Engineer: The target is the cell division protein DivIVA from unclassified Candidatus Rokubacteria, possibly just one domain of it.

Target sequence: MADRYFNPADVEALIPELTAVMERIRDARRDVMAVEERMKTEQQRITMAGGAAFDRDAWRADQERRERLIERMRTGLEAITRLGGVTKDLDLGLVDFPHMREGREVNLCWKFGEKAIGYWHGLDEGYAGRKPL

Starting nanobody, numbered sequentially: EVQLVESGGGLVQPGGSLTLSCAASGSLLRFNAIAWYRQAPGKKRELVAGIINIINTKYMDSVKGRFTISRDNAKNSVYLQMNSLRAEDTAVYYCAASRSGSTFSVSSPDYWGQGTLVTVSS

Computed backbone of the complex, before any changes:
Amino acid sequence: MADRYFNPADVEALIPELTAVMERIRDARRDVMAVEERMKTEQQRITMAGGAAFDRDAWRADQERRERLIERMRTGLEAITRLGGVTKDLDLGLVDFPHMREGREVNLCWKFGEKAIGYWHGLDEGYAGRKPL
Amino acid sequence: EVQLVESGGGLVQPGGSLTLSCAASGSLLRFNAIAWYRQAPGKKRELVAGIINIINTKYMDSVKGRFTISRDNAKNSVYLQMNSLRAEDTAVYYCAASRSGSTFSVSSPDYWGQGTLVTVSS
Repeated sequence: MADRYFNPADVEALIPELTAVMERIRDARRDVMAVEERMKTEQQRITMAGGAAFDRDAWRADQERRERLIERMRTGLEAITRLGGVTKDLDLGLVDFPHMREGREVNLCWKFGEKAIGYWHGLDEGYAGRKPL
Repeated sequence: EVQLVESGGGLVQPGGSLTLSCAASGSLLRFNAIAWYRQAPGKKRELVAGIINIINTKYMDSVKGRFTISRDNAKNSVYLQMNSLRAEDTAVYYCAASRSGSTFSVSSPDYWGQGTLVTVSS
């Protein structure tokens, strides 16, 4: 059983904050991937050059940026948890909230970009199985 | 393309401990879920433990309190600390990753390692 259950209005009140936090998480994730691609490309270049052109300071700066961005993601995900949400998917930006529907535990399903809470699904279902309220 | 390589398996006595490692050739942050599965001879492959969206862990009931999953994002690696090992924990252990909205109860992982054998025997 969940520690707290949400009605659609409860989650709708959170949508502005959910949107801002999820945007920051998704932006940080995109930025981590860009840093990692840059580091991968640089490593391939250095390997082909026999190590002679290695820029140690630039590499360290990339590592430090990567770690800061990962920490930003973690902080955002923890913020969603403190709001009562369970983040399910960062590509779609999915967050579920525990809900009681006709005596049954289900999830209210929010996708990044949605301005209202319009869907639910069973605990063993995901985005593809969500149903209108 | 991400490749997953497991290591750390071996022979251990009941009550013993092992740490399994899973090294990825690319970023694990592109995946929504990363997990350890196991398959004993003649049995179906089963979820042991997973991490969803960096912070959410899940364990099968029989390993709760004995196994701990963790990840090191700087090393693109995932670990399974196995304590208080039992004979029924004997299996090939696989590291696995899921890209999209997959969860352990909804769909199979997209990527699998080749496995590492754990044998728990007197």

The structures and outcomes here are computed predictions, so real binding may differ.

For the first round, is L29W in the binder's CDR1 likely to gain or lose affinity?

Analyst: Likely to lose a great deal. The leucine rests against target V32 and I70, while its backbone hydrogen-bonds to target R29. With tryptophan, the binder cannot be placed reliably. The double ring may be too bulky for this helical surface.

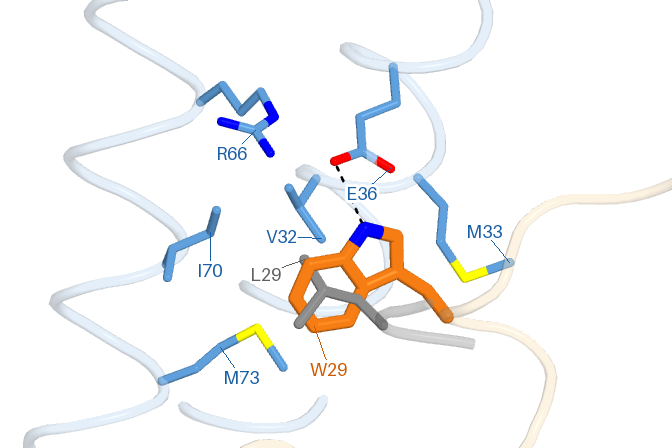
L29W near target V32, M33, E36 and I70, with the old side chain gray, the new one orange and target residues blue. Here and below, any dashes link polar atoms that lie close in one sampled model; only those that persist from model to model count as bonds in the text.

Engineer: Tell me whether L29T gains or loses affinity.

Analyst: It is predicted to lose affinity. Threonine keeps the backbone bond to target R29 and the contact with I70, but no longer reaches V32. A shorter, more polar side chain probably covers this hydrophobic patch less well.

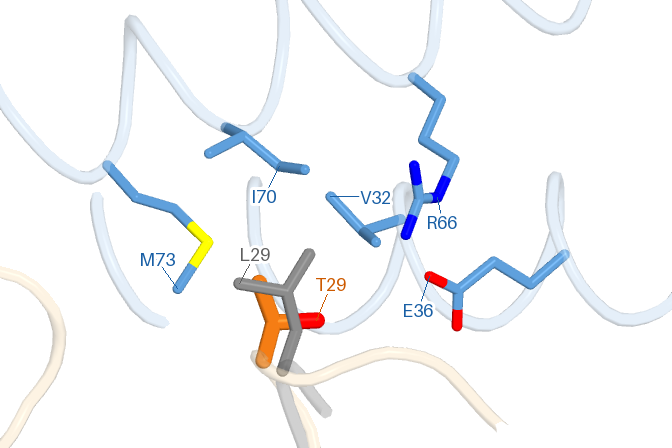
L29T beside target V32, I70 and M73.

Engineer: Does S102D in CDR3 tend to improve or spoil binding?

Analyst: It tends to improve predicted binding, and this variant becomes the parent. Serine has no lasting contact with the target, while aspartate just grazes G126 and Y127 in a target loop. Such light contact doesn't explain the gain by itself.

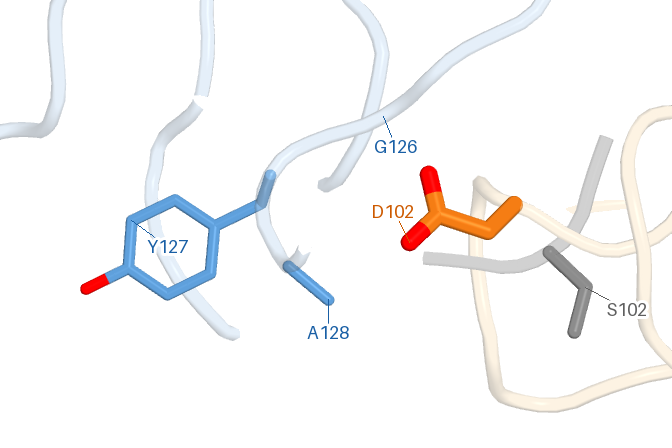
S102D next to target G126, Y127 and A128.

Engineer: Can I order N53F, in CDR2, without worrying about losing binding?

Analyst: No, binding is expected to drop. Asparagine hydrogen-bonds to the backbone of target T87 and K88. Phenylalanine lies along target T87 through L90 but cannot make those bonds, and binder N32 loses its packing against target D89 and its bond to L90. The ring may be crowding that neighbor.

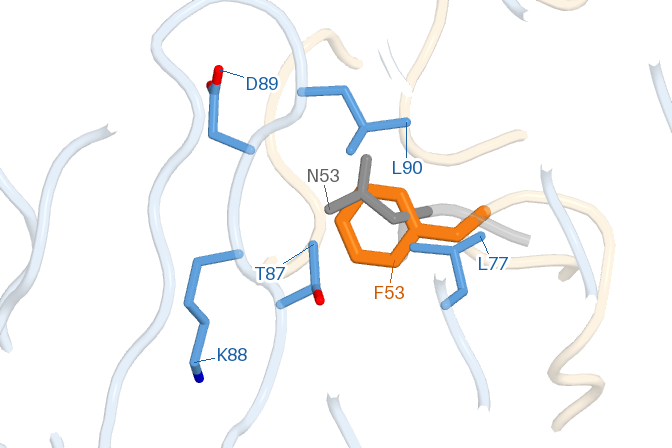
N53F with target L77 and the stretch from T87 to L90.

Engineer: Assess the likely effect of N32Y, in CDR1, on affinity.

Analyst: A large loss is predicted. The asparagine hydrogen-bonds to target D89, D91 and the backbone of L90, a job that suits a compact amide. Tyrosine yields no trustworthy model of the complex, plausibly because its ring cannot fit into that network.

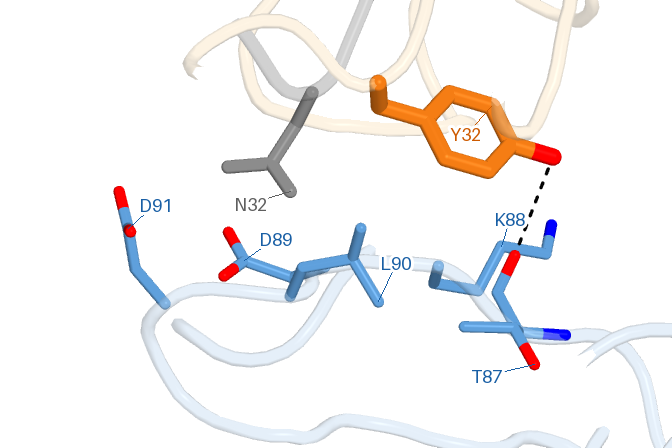
N32Y facing target D89, L90 and D91.

Engineer: Does R30K, also in CDR1, gain or lose affinity?

Analyst: Neither; predicted affinity is about the same, and the parent keeps arginine. Lysine preserves the backbone hydrogen bond to target R29 but gives up the contact with target M33, which suggests that this contact contributes little.

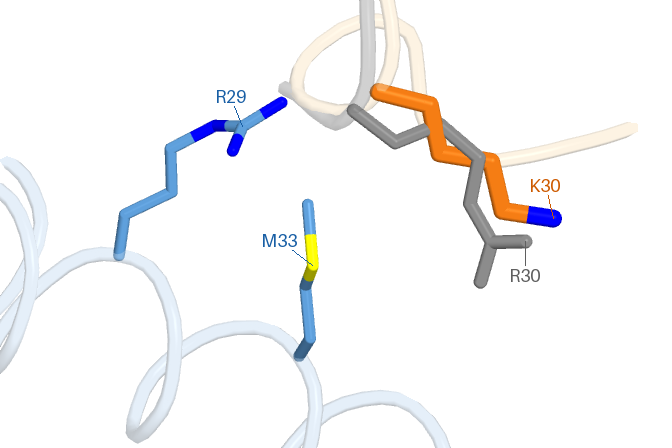
R30K alongside target R29 and M33.

Engineer: Let me know whether I54L in CDR2 tends to improve or spoil binding.

Analyst: It improves modelled binding and joins S102D in the parent. Both side chains sit against target M73 and L77, so the contacts alone don't account for the difference. Leucine branches farther from the backbone, which may suit the shape of this hydrophobic helix face.

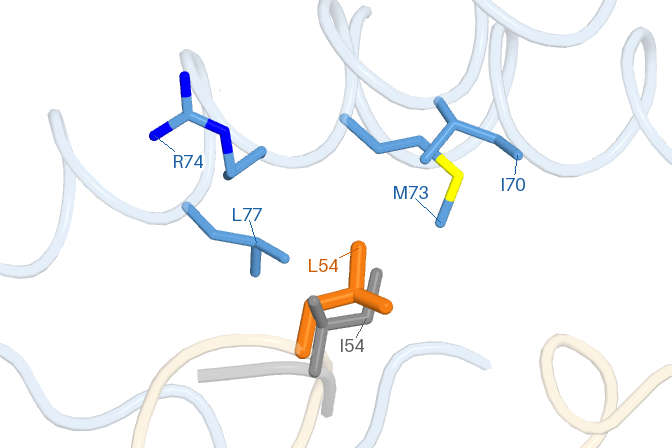
I54L against target I70, M73, R74 and L77.

Engineer: Can I order N32H and expect to keep binding?

Analyst: No, predicted binding falls sharply. Histidine touches target K88 in place of asparagine's bonds to D91 and the L90 backbone. Binder I52 also loses contact with target K88, and binder N53 loses its bond to that residue's backbone. Polarity alone seems insufficient without the amide's size and geometry.

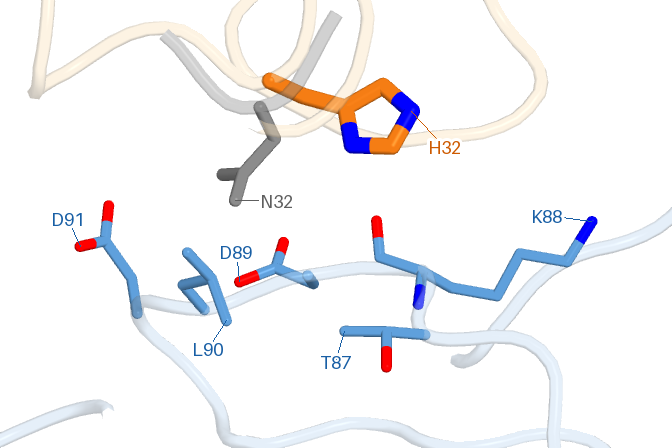
N32H near target K88, D89, L90 and D91.

Engineer: Is N32I likely to gain or lose affinity?

Analyst: It is expected to lose affinity. Isoleucine leans on target T87 and K88, but its side chain cannot hydrogen-bond to the loop that follows them. Salt bridges appear from binder R99 to target D91 and from binder D102 to target K88, yet apparently they don't make up for the asparagine.

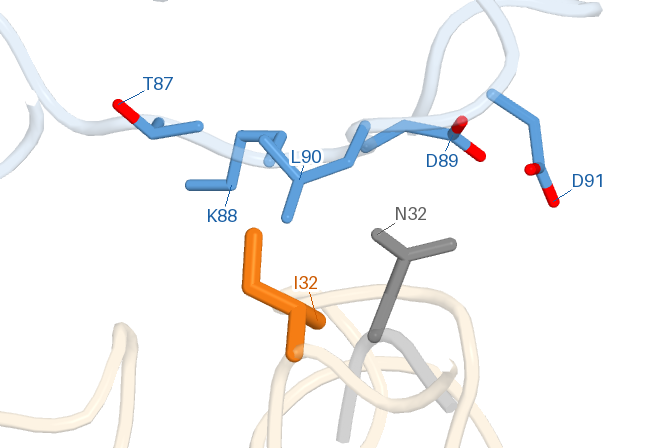
N32I beside the target segment from T87 to D91.

Engineer: Tell me which way L54V moves affinity.

Analyst: Far down, in the prediction. Valine still meets target L77 but falls short of M73. Although binder L29 picks up target M73, binder N32 and D102 lose their bonds to target D91 and Y127, respectively. Leucine's reach probably helps seat the wider interface.

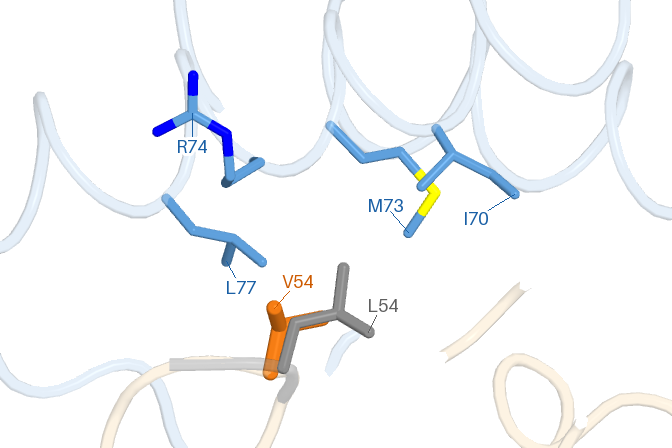
L54V with target M73, R74 and L77.

Engineer: Would N53M tend to improve binding or spoil it?

Analyst: It is predicted to spoil it badly. Like phenylalanine, methionine spreads over target T87 through L90 and forfeits the bonds to the target backbone. Binder N32 also loses its bond to target D91, and binder N56 its bond to target T87. Extra bulk here appears to disturb the surrounding polar contacts.

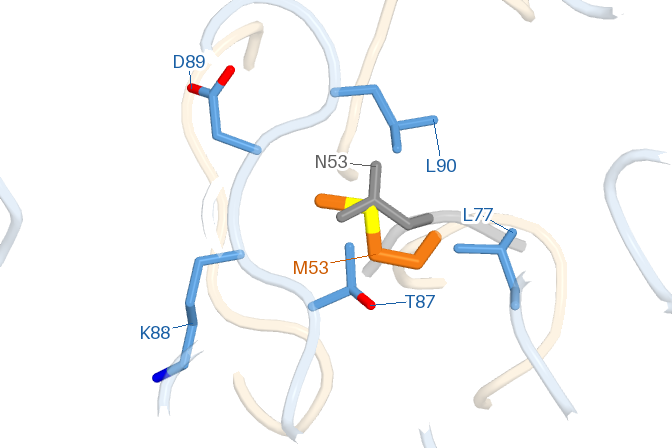
N53M among target L77, T87, K88, D89 and L90.

Engineer: Can I order S27R, in CDR1, without risking binding?

Analyst: No, modelled binding drops. Serine hydrogen-bonds to target E36, whereas arginine only lies against it. Despite the opposite charges, no salt bridge appears, perhaps because arginine is too long to pair with a glutamate this close.

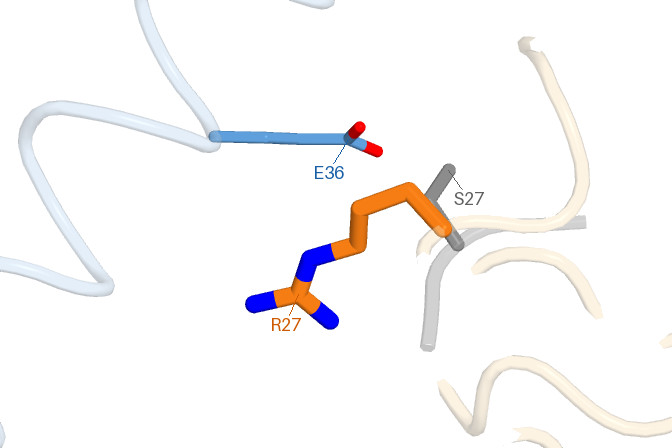
S27R next to target E36.

Engineer: Assess whether G101L in CDR3 is likely to gain or lose affinity.

Analyst: The prediction is a loss. Glycine only brushes target K88 and D89. With leucine, a backbone-to-backbone hydrogen bond forms to K88, and binder S100 bonds to target D89. However, binder N32 loses its bond to target D91, and binder I52 and N53 lose interactions with target K88. Making room for a side chain seems to cost more than it brings.

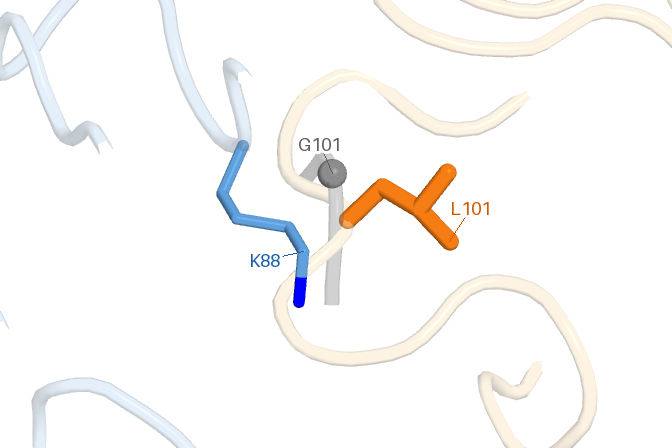
G101L close to target K88.

Engineer: Does I55H in CDR2 gain or lose affinity?

Analyst: It loses a large amount of predicted affinity. Both residues contact target L77 and E78, so a change of partners isn't the explanation. A flat, polar imidazole may simply cover the target leucine less well than isoleucine does.

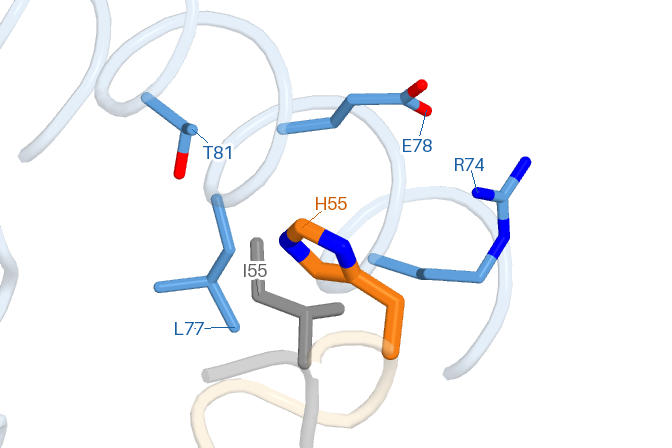
I55H near target R74, L77, E78 and T81.

Engineer: Does S105P in CDR3 tend to help or harm binding?

Analyst: It is predicted to help, and it is carried into the parent. Serine touches target D124, while proline has no persistent target contact. Binder D102 now settles against target L94 and Y127, although binder I52, N53 and V106 lose some packing. Proline restricts the backbone, so it may favor a loop shape that presents D102 better.

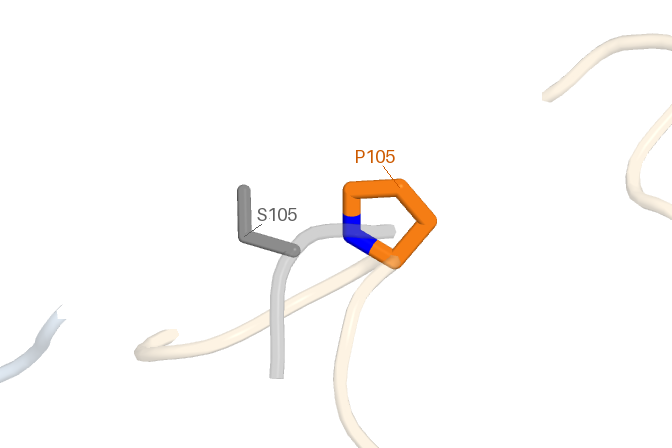
S105P, with the old binder laid onto the new pose and no target residue close enough to be drawn.

Engineer: Can I order N53A without worrying about losing binding?

Analyst: Yes, binding is expected to improve, and the mutation is kept. Alanine gives up the bonds to the backbone of target T87 and K88, along with contacts to L77 and L90, and simply rests on T87. Meanwhile, binder N32 gains a bond to target D89, binder I52 returns to target K88, and binder V106 meets target D124. Since phenylalanine and methionine lose the same backbone bonds and fare worse, small size probably matters more here than those bonds do.

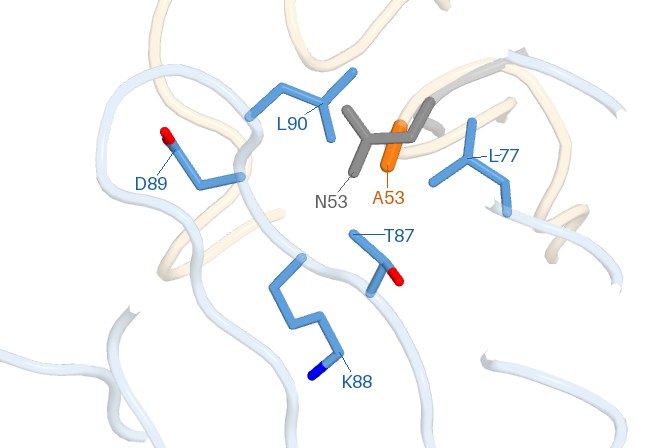
N53A beside target L77, T87, K88, D89 and L90.

Engineer: Which design comes out best overall?

Analyst: The N53A/I54L/S102D/S105P variant, which is predicted to bind far better than the starting nanobody and has a confidently modelled interface.

Its sequence: EVQLVESGGGLVQPGGSLTLSCAASGSLLRFNAIAWYRQAPGKKRELVAGIIALINTKYMDSVKGRFTISRDNAKNSVYLQMNSLRAEDTAVYYCAASRSGDTFPVSSPDYWGQGTLVTVSS

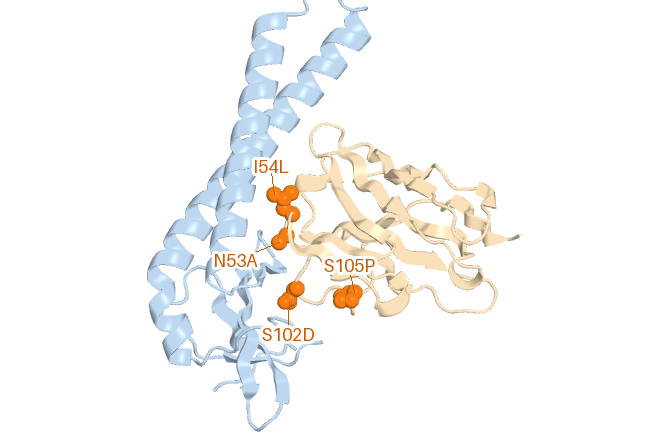
The whole final complex, with the target pale blue, the binder pale orange and side chains that differ from the start as orange spheres.

Engineer: What does this target want from a binder?

Analyst: On the target's helices, the predictions favor aliphatic side chains of matching length: binder L29 against target V32 and I70, binder L54 against target M73 and L77, and binder I55 against target L77 and E78. Nearby, binder S27 supplies a short hydrogen-bonding partner for target E36, and binder position 30 accepts arginine or lysine.

Along target T87 to D91, they favor asparagine at binder position 32 for its hydrogen bonds, with small residues around it, alanine at 53 and glycine at 101. In CDR3, they favor aspartate at 102 against target L94, G126 and Y127, with proline at 105 probably shaping the loop.

The binder changes they disfavor are tryptophan or threonine at 29, valine at 54, histidine at 55, arginine at 27, a ring or hydrophobic side chain at 32, and bulk at 53 or 101. New contacts do not appear to pay when they come at the expense of binder N32's hydrogen bonds.